Tuning a nanobody against a Eubacteriales conserved domain protein

The target is a conserved domain protein from Eubacteriales: MYFSSEYADVQLWKGKSLLTWKKRATFDNYRAPATAALELIRQHGCDMVIDARNGFEDEKEDVEWGFAFLLPEMAKSGCRKVWFIMNEVNDIAEEMDMWTAEFLKYFEVGKVDDPEKIGD

The starting nanobody, numbered sequentially along its chain: EVQLLESGGGEVQPGGSLRLSCAASGFTVSSYSMHWYRQAPGKQREWVSTIFRSGGTDYASSVKGRFTISRDNAKNTLYLQMSSLRAEDTAVYYCAKVHDWKENVDTFLYWGQGTLVTVKP

Modelled complex:
């Protein structure tokens, strides 16, 4: 375990930076795990997995920080593909469209409902 | 089955204009985010523009103010209006459909076959 908090765990998993959300996080509680996941990408030049099965609506300021800083830094650091682990998400379709479109500017994107469906 | 058919490419002089079309079948264009990408010879494919389900739009900084993405829902067709074309805009242009996030997919984009745009030096 590279990073662990009440809100998220971060670890190197199958040669990828795995960020696992546990509950809704905002500001520092959001950005600390996300930054830890980026640190693993910087260290290993690896792809990323975001386990968002406990996904939540993000704070607007955290979305803006993600777009302006996190995603560009991941791309500069060697990440080429991002996997999402998600269940069906009601009533936030427009936010999901926005995140998906932003990730697709930099990365290939895959989606599964079970981490075991992600190969090495 | 999903199909995307780009057309409207060709040769133009610098400063010229072209309108690219992407005829879609197997899905409703307005129900998905739609994209234009391009690939210049010897380079990686790069994002150009997005139109969201809501109708909102976004552009790469290199084309902002010169290119306009739009759609015609009655014709189920996506467009890219290109103006003030430059030699560096020479590329194969692809339209792409984003998968529904409810689907398990290895790759989130369906691609068309592309249409070539050549801006003469």
């Amino acid at each position: 375990m590279y990073f662990s908090s009440e809100y998220a765990d971060v670890q190197l998993w199958k040669g990828k930076s795995l960020l696992t959300w546990k509950k809704r996080a905002t500001f520092d509680n959001y950005r600390a795990p996300a930054t830890a996941a980026l640190e693993l990408i910087r260290q290993h030049g690896c792809d990323m997995v975001i386990d968002a099965r406990n996904g939540f609506e993000d704070e607007k300021e955290d979305v803006e920080w993600g777009f302006a800083f996190l995603l560009p830094e991941m791309a500069k650091s060697g990440c080429r593909k991002v996997w999402f682990i998600m269940n069906e998400v009601n009533d936030i379709a427009e936010e999901m469209d926005m995140w998906t479109a932003e990730f697709l500017k930099y990365f290939e994107v895959g989606k599964v409902d079970d981490p075991e469906k992600i190969g090495d | 089955e999903v199909q995307l058919l780009e057309s409207g490419g060709g040769e133009v002089q610098p400063g010229g204009s072209l309108r690219l079309s992407c005829a879609a079948s197997g899905f409703t264009v307005s129900s998905y985010s739609m994209h234009w990408y391009r690939q210049a010879p010897g380079k990686q494919r790069e994002w150009v523009s997005t139109i969201f389900r809501s109708g909102g739009t976004d552009y790469a900084s290199s084309v902002k103010g010169r290119f306009t993405i739009s759609r015609d829902n009655a014709k189920n067709t996506l467009y890219l209006q290109m103006s003030s074309l430059r030699a560096e805009d020479t590329a194969v242009y692809y339209c792409a459909k984003v998968h529904d996030w409810k689907e398990n997919v290895d790759t989130f984009l369906y691609w068309g076959q592309g249409t070539l745009v050549t801006v003469k030096p």

Every structure and effect on binding here is computed rather than measured, reflecting how a prediction model judges the interface.

Problem: Is Arg53Leu + Asn104Asp a favourable change to the starting binder, our first template?

Solution: No, it is predicted to be strongly unfavourable. In the template, Arg53 in CDR2 forms a salt bridge with target Asp97, while Asn104 in CDR3 hydrogen-bonds to target Lys111 and Asp113. The variant cannot be placed reliably. Losing the bridge or putting an acid beside target Asp113 could each be responsible.

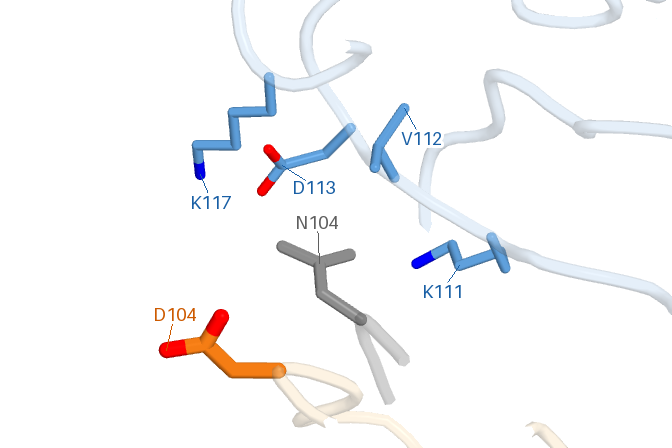
Asn104Asp overlaid on the template's pose, with the old side chain gray, the new one orange, and target Lys111, Val112 and Asp113 blue. Dashes in these pictures mark polar contacts in a single prediction; the discussion ignores those that don't recur across predictions.

Problem: Should we expect Arg53Lys + Trp101Tyr to leave binding intact?

Solution: No, predicted binding gets far worse. The binder's Trp101, in CDR3, rests against target Met86, Val89 and Met96. Although lysine keeps a positive charge and tyrosine an aromatic ring, no convincing complex emerges, suggesting that shape matters at one or both positions.

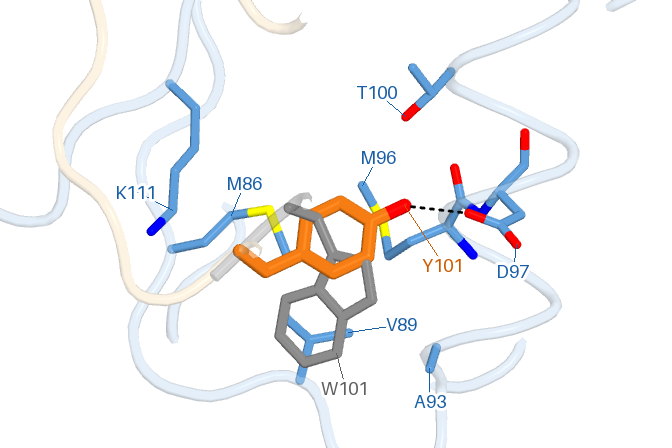
Trp101Tyr with target Met86, Val89 and Met96.

Problem: Imagine the template with only Phe108Gln. How would its affinity compare?

Solution: Predicted affinity is lower. Phe108 in CDR3 lies against target Thr100, Val109 and Lys111, pairing its backbone with that of Val109. With glutamine the binding position is uncertain, perhaps because this patch prefers a nonpolar side chain.

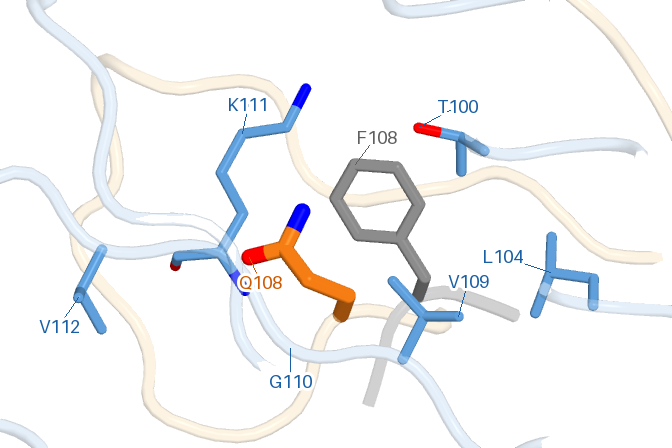
Phe108Gln with target Thr100, Val109 and Lys111.

Problem: Is Thr50Asp favourable for binding?

Solution: Yes, it is predicted to help, and the variant becomes the template. Either residue at this CDR2 position only grazes target Ala101. The binder's His35 gains contact with target Leu104, but nothing at the mutated site explains the improvement.

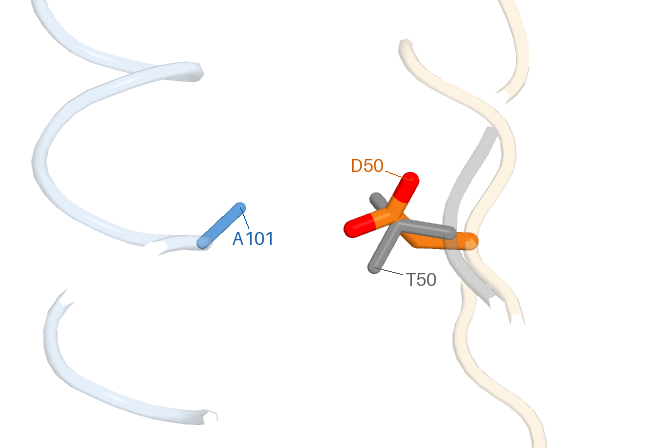
Thr50Asp with target Ala101.

Problem: Will Asp106Leu leave binding intact, or change it?

Solution: Modelled binding changes for the worse. At this CDR3 position, both residues touch target Trp83 and hydrogen-bond through their backbone to target Lys81. Elsewhere, binder Trp101 picks up target Ala93, while binder His35 loses target Ala101. These shifts offer no clear explanation.

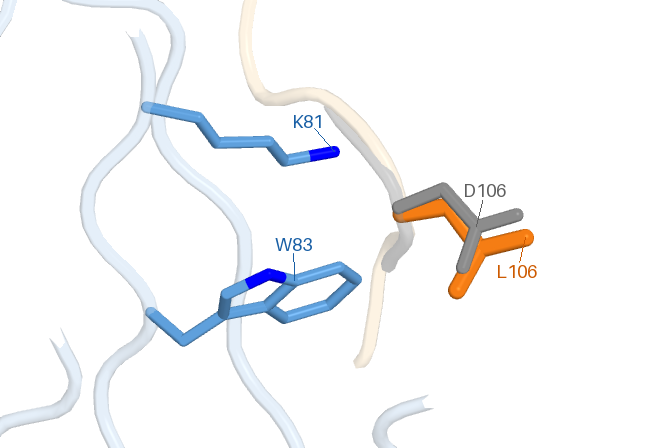
Asp106Leu with target Lys81 and Trp83.

Problem: Suppose the only mutation is Trp101Asp. How does affinity compare?

Solution: It is predicted to be far lower, with no dependable binding position. The template's tryptophan nestles among target Phe84, Met86, Val89, Met96 and Lys111 and hydrogen-bonds to target Thr100. A small, charged aspartate is probably a poor match for this largely greasy pocket.

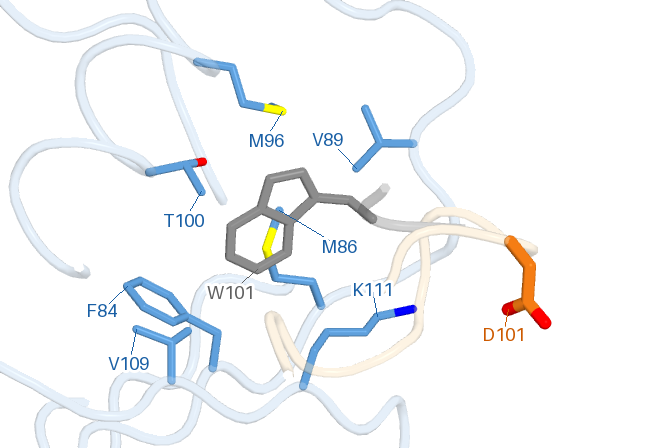
Trp101Asp overlaid on the template's pose, with target Phe84, Met86 and Met96.

Problem: Would Arg53Ile + Asp58Ser be a favourable change?

Solution: No, the prediction is much worse. These CDR2 residues form salt bridges, Arg53 with target Asp97 and Asp58 with target Lys105. Neutral replacements can make neither, which may be why the variant has no settled placement.

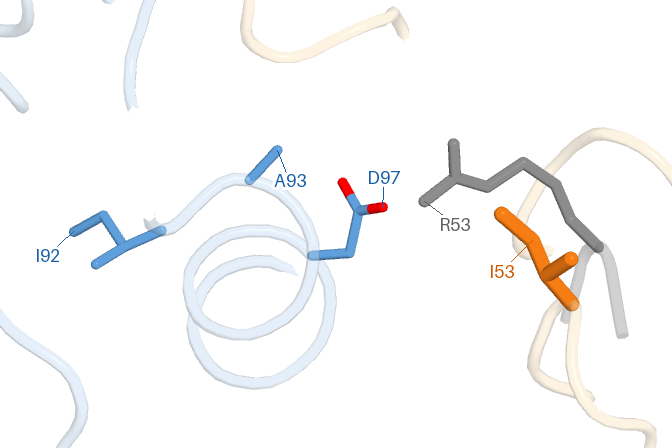
Arg53Ile with target Ile92, Ala93 and Asp97.

Problem: Should Asn104Arg leave binding as it is?

Solution: No, computed binding falls sharply. The binder's Asn104 sits against target Val112 and hydrogen-bonds to both the backbone and side chain of target Asp113. Arginine yields no trustworthy complex despite offering the opposite charge, so the site seems to suit a compact, neutral amide.

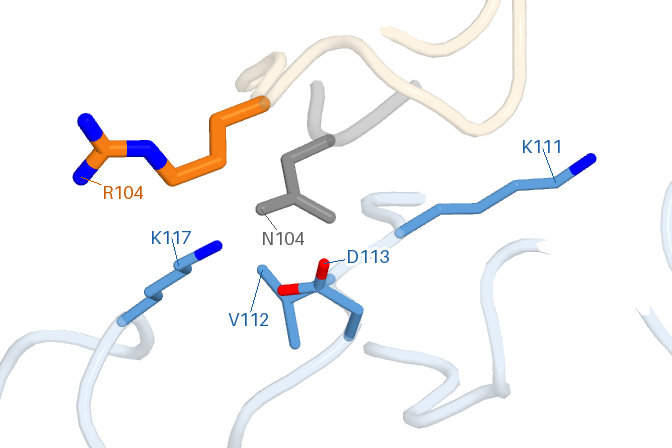
Asn104Arg with target Val112, Asp113 and Lys117.

Problem: Picture the template with Ser33Asn + Asp106Asn. What happens to affinity?

Solution: It is expected to be much lower. Ser33 in CDR1 only brushes target Asp97, and binder Asp106 meets target Lys81 and Trp83. Removing a negative charge near that lysine may hurt, but the variant's placement is unreliable and the two effects cannot be separated.

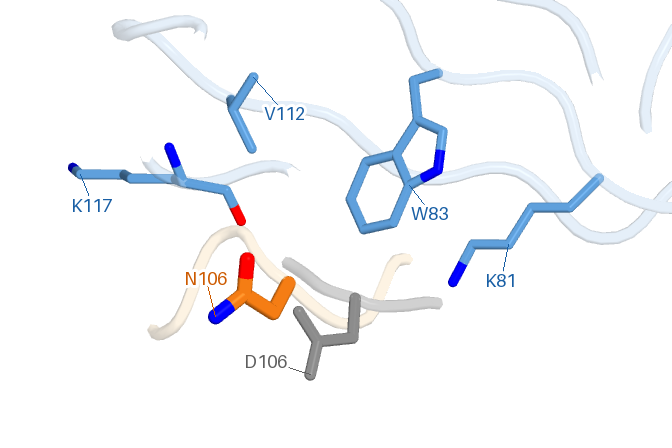
Asp106Asn with target Lys81, Trp83 and Lys117.

Problem: Does Trp101Phe + Val105Asp favour binding?

Solution: No, it is modelled as highly unfavourable, with no clear docking position. Phenylalanine is smaller than tryptophan and lacks the ring NH for bonding to target Thr100. Val105 in CDR3 pairs backbones with target Lys111, and aspartate tends to suit such strand pairing poorly. Either could contribute.

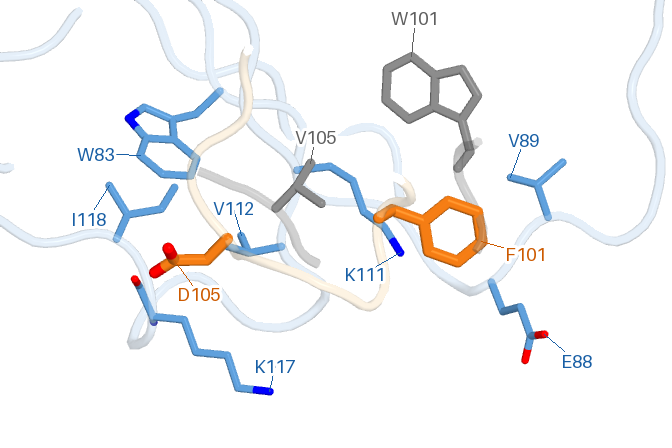
Trp101Phe + Val105Asp overlaid on the template's pose, with target Trp83, Val89 and Lys111.

Problem: Does Ser33Ile + Thr107Ser leave binding intact, or change it?

Solution: Predicted binding improves, and both mutations join the template. Binder Ile33 now presses against target Asp97, which serine hardly reached. Position 107 in CDR3 stays marginal, though its neighbour Phe108 gains contact with target Gly110. Added packing is a plausible cause, but neither mutation can be credited alone.

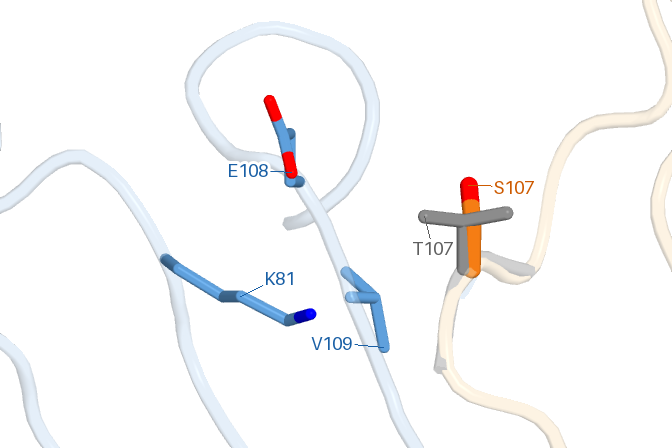
Thr107Ser with target Lys81, Glu108 and Val109.

Problem: Imagine a version differing only by Asp50Thr + Phe108Leu. How would its affinity compare?

Solution: Computed affinity is higher, making this the template. Binder position 50 returns to threonine and still only skims target Ala101. Leu108 keeps the backbone pairing with target Val109 and the packing against target Leu104 and Val109, but gives up Thr100, Gly110 and Lys111. Binder Ile33 now reaches target Thr100. An aromatic ring appears unnecessary at 108, though the gain belongs to the pair.

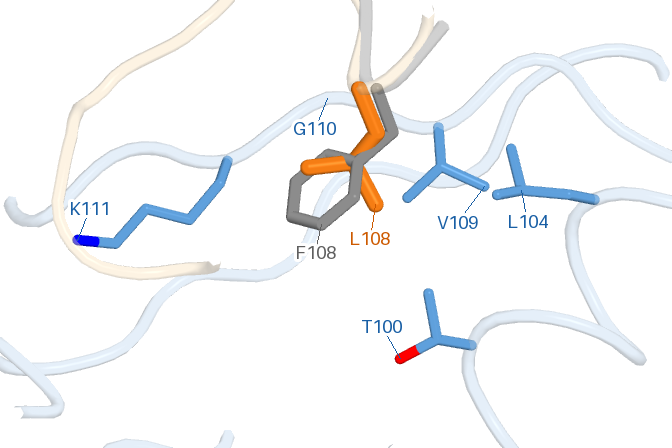
Phe108Leu with target Thr100, Leu104 and Val109.

Problem: Is Asp58Thr + Trp101Tyr a favourable change?

Solution: No, it is predicted to be unfavourable. Binder Thr58 loses the salt bridge to target Lys105. Tyr101 stays in the pocket, touching target Val89 and adding hydrogen bonds to target Met96 and Asp97, but leaves Phe84 and Ile92 behind. Binder Ile33 and Leu108 also shed contacts. The new bonds apparently fail to cover these losses.

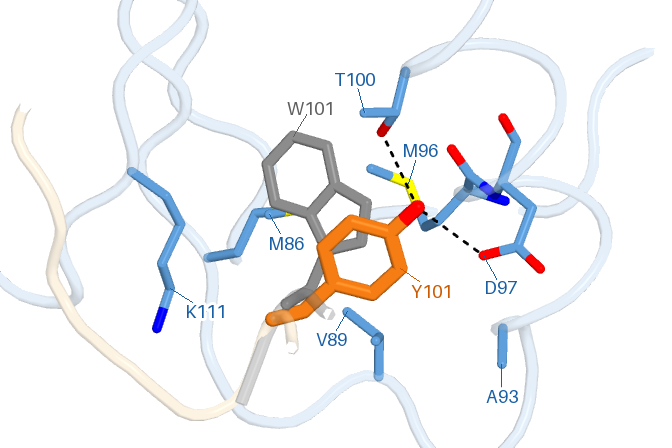
Trp101Tyr with target Met96, Asp97 and Thr100.

Problem: Should we expect Asp58Leu + Ser107Asn to alter binding?

Solution: Yes, the model says for the worse. Binder Asn107 gains a hydrogen bond to target Glu108, but Leu58 makes no lasting contact. The lost bridge to target Lys105 may outweigh both that bond and any relief from Asp58's repulsion with target Glu102.

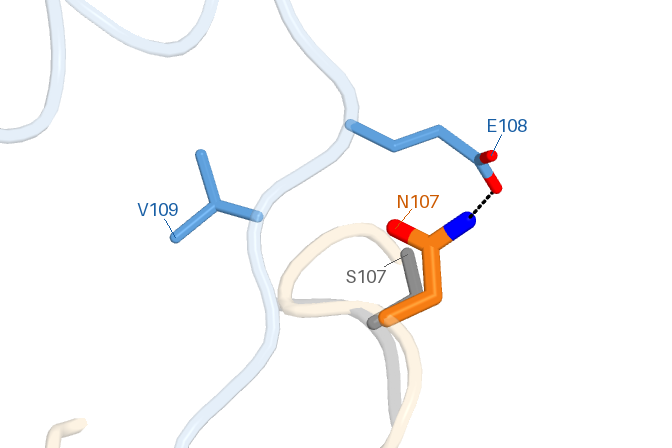
Ser107Asn with target Glu108 and Val109.

Problem: Suppose the template carries Trp101Ala + Asp106Thr. How does affinity compare?

Solution: Predicted affinity is far lower. Binder Thr106 preserves the contacts with target Lys81 and Trp83, whereas Ala101 touches only target Lys111, and binder Leu108 loses target Leu104. The emptied pocket is the likelier cause, although the lost charge at 106 may contribute.

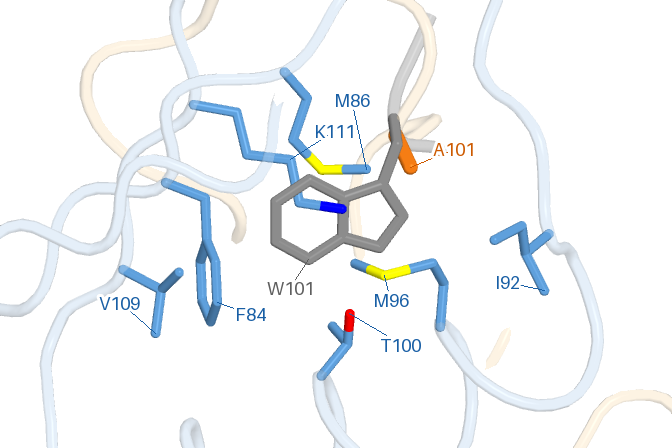
Trp101Ala with target Phe84, Met86, Ile92 and Met96.

Problem: Would Phe52Glu + Glu103Gln favour binding?

Solution: No, modelled binding weakens. Phe52 in CDR2 covers target Asp97 and Ala101, while glutamate finds no stable partner, perhaps repelled by Asp97. Position 103 in CDR3 scarcely meets target Lys111 either way. Binder His35, Trp101 and Leu108 also lose some packing.

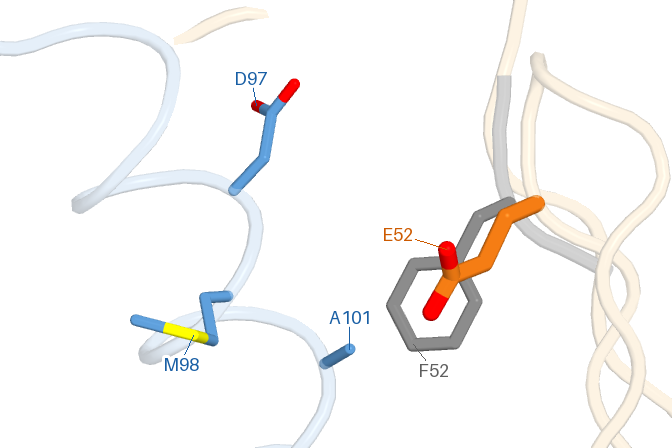
Phe52Glu with target Asp97, Met98 and Ala101.

Problem: Will Arg53Trp + Trp101Met leave binding intact?

Solution: No, it is predicted to become far worse, and the complex cannot be modelled with confidence. Binder Trp53 has no charge to pair with target Asp97, and flexible Met101, though hydrophobic, lacks tryptophan's broad ring. Both losses could matter.

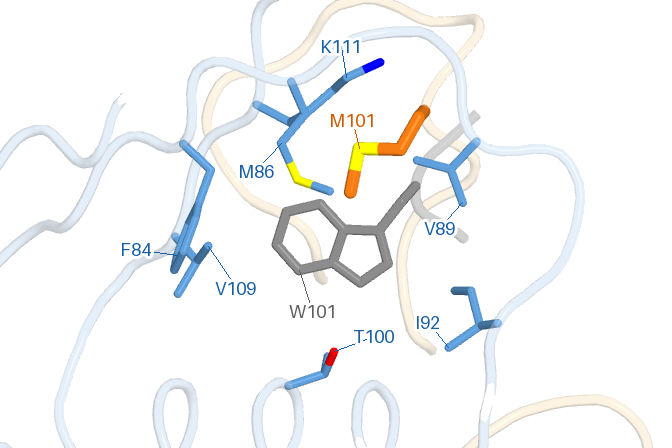
Trp101Met overlaid on the template's pose, with target Phe84, Met86 and Ile92.

The best design in the series carries Ser33Ile + Thr107Ser + Phe108Leu. It is predicted to bind far better than the start, with a confidently modelled interface.

Its sequence is: EVQLLESGGGEVQPGGSLRLSCAASGFTVSSYIMHWYRQAPGKQREWVSTIFRSGGTDYASSVKGRFTISRDNAKNTLYLQMSSLRAEDTAVYYCAKVHDWKENVDSLLYWGQGTLVTVKP

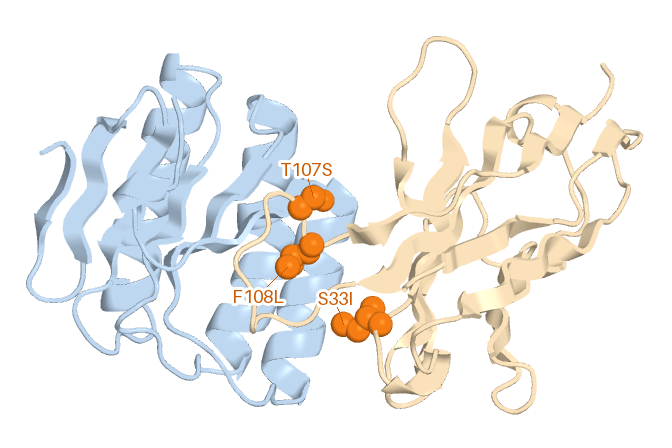
The final complex, with the target pale blue, the binder pale orange and the side chains that differ from the start as orange spheres.

The predictions favour a binder whose CDR3 runs along a target strand, with binder positions 105 and 108 pairing backbones with target Lys111 and Val109. They favour tryptophan at 101 for the pocket around target Met86 and Met96, asparagine at 104 for target Asp113, and aspartate at 106 near target Lys81. Position 108 appears to need a nonpolar side chain against target Leu104 and Val109, and leucine suffices.

On the target's helical face, the preferred binder residues are Ile33 and Phe52 for packing, with Arg53 and Asp58 bridging to target Asp97 and Lys105, though the evidence for all four comes from paired mutations. The predictions argue against shrinking Trp101, putting a charge at 104, making 108 polar or giving up those salt bridges, even when new hydrogen bonds appear elsewhere.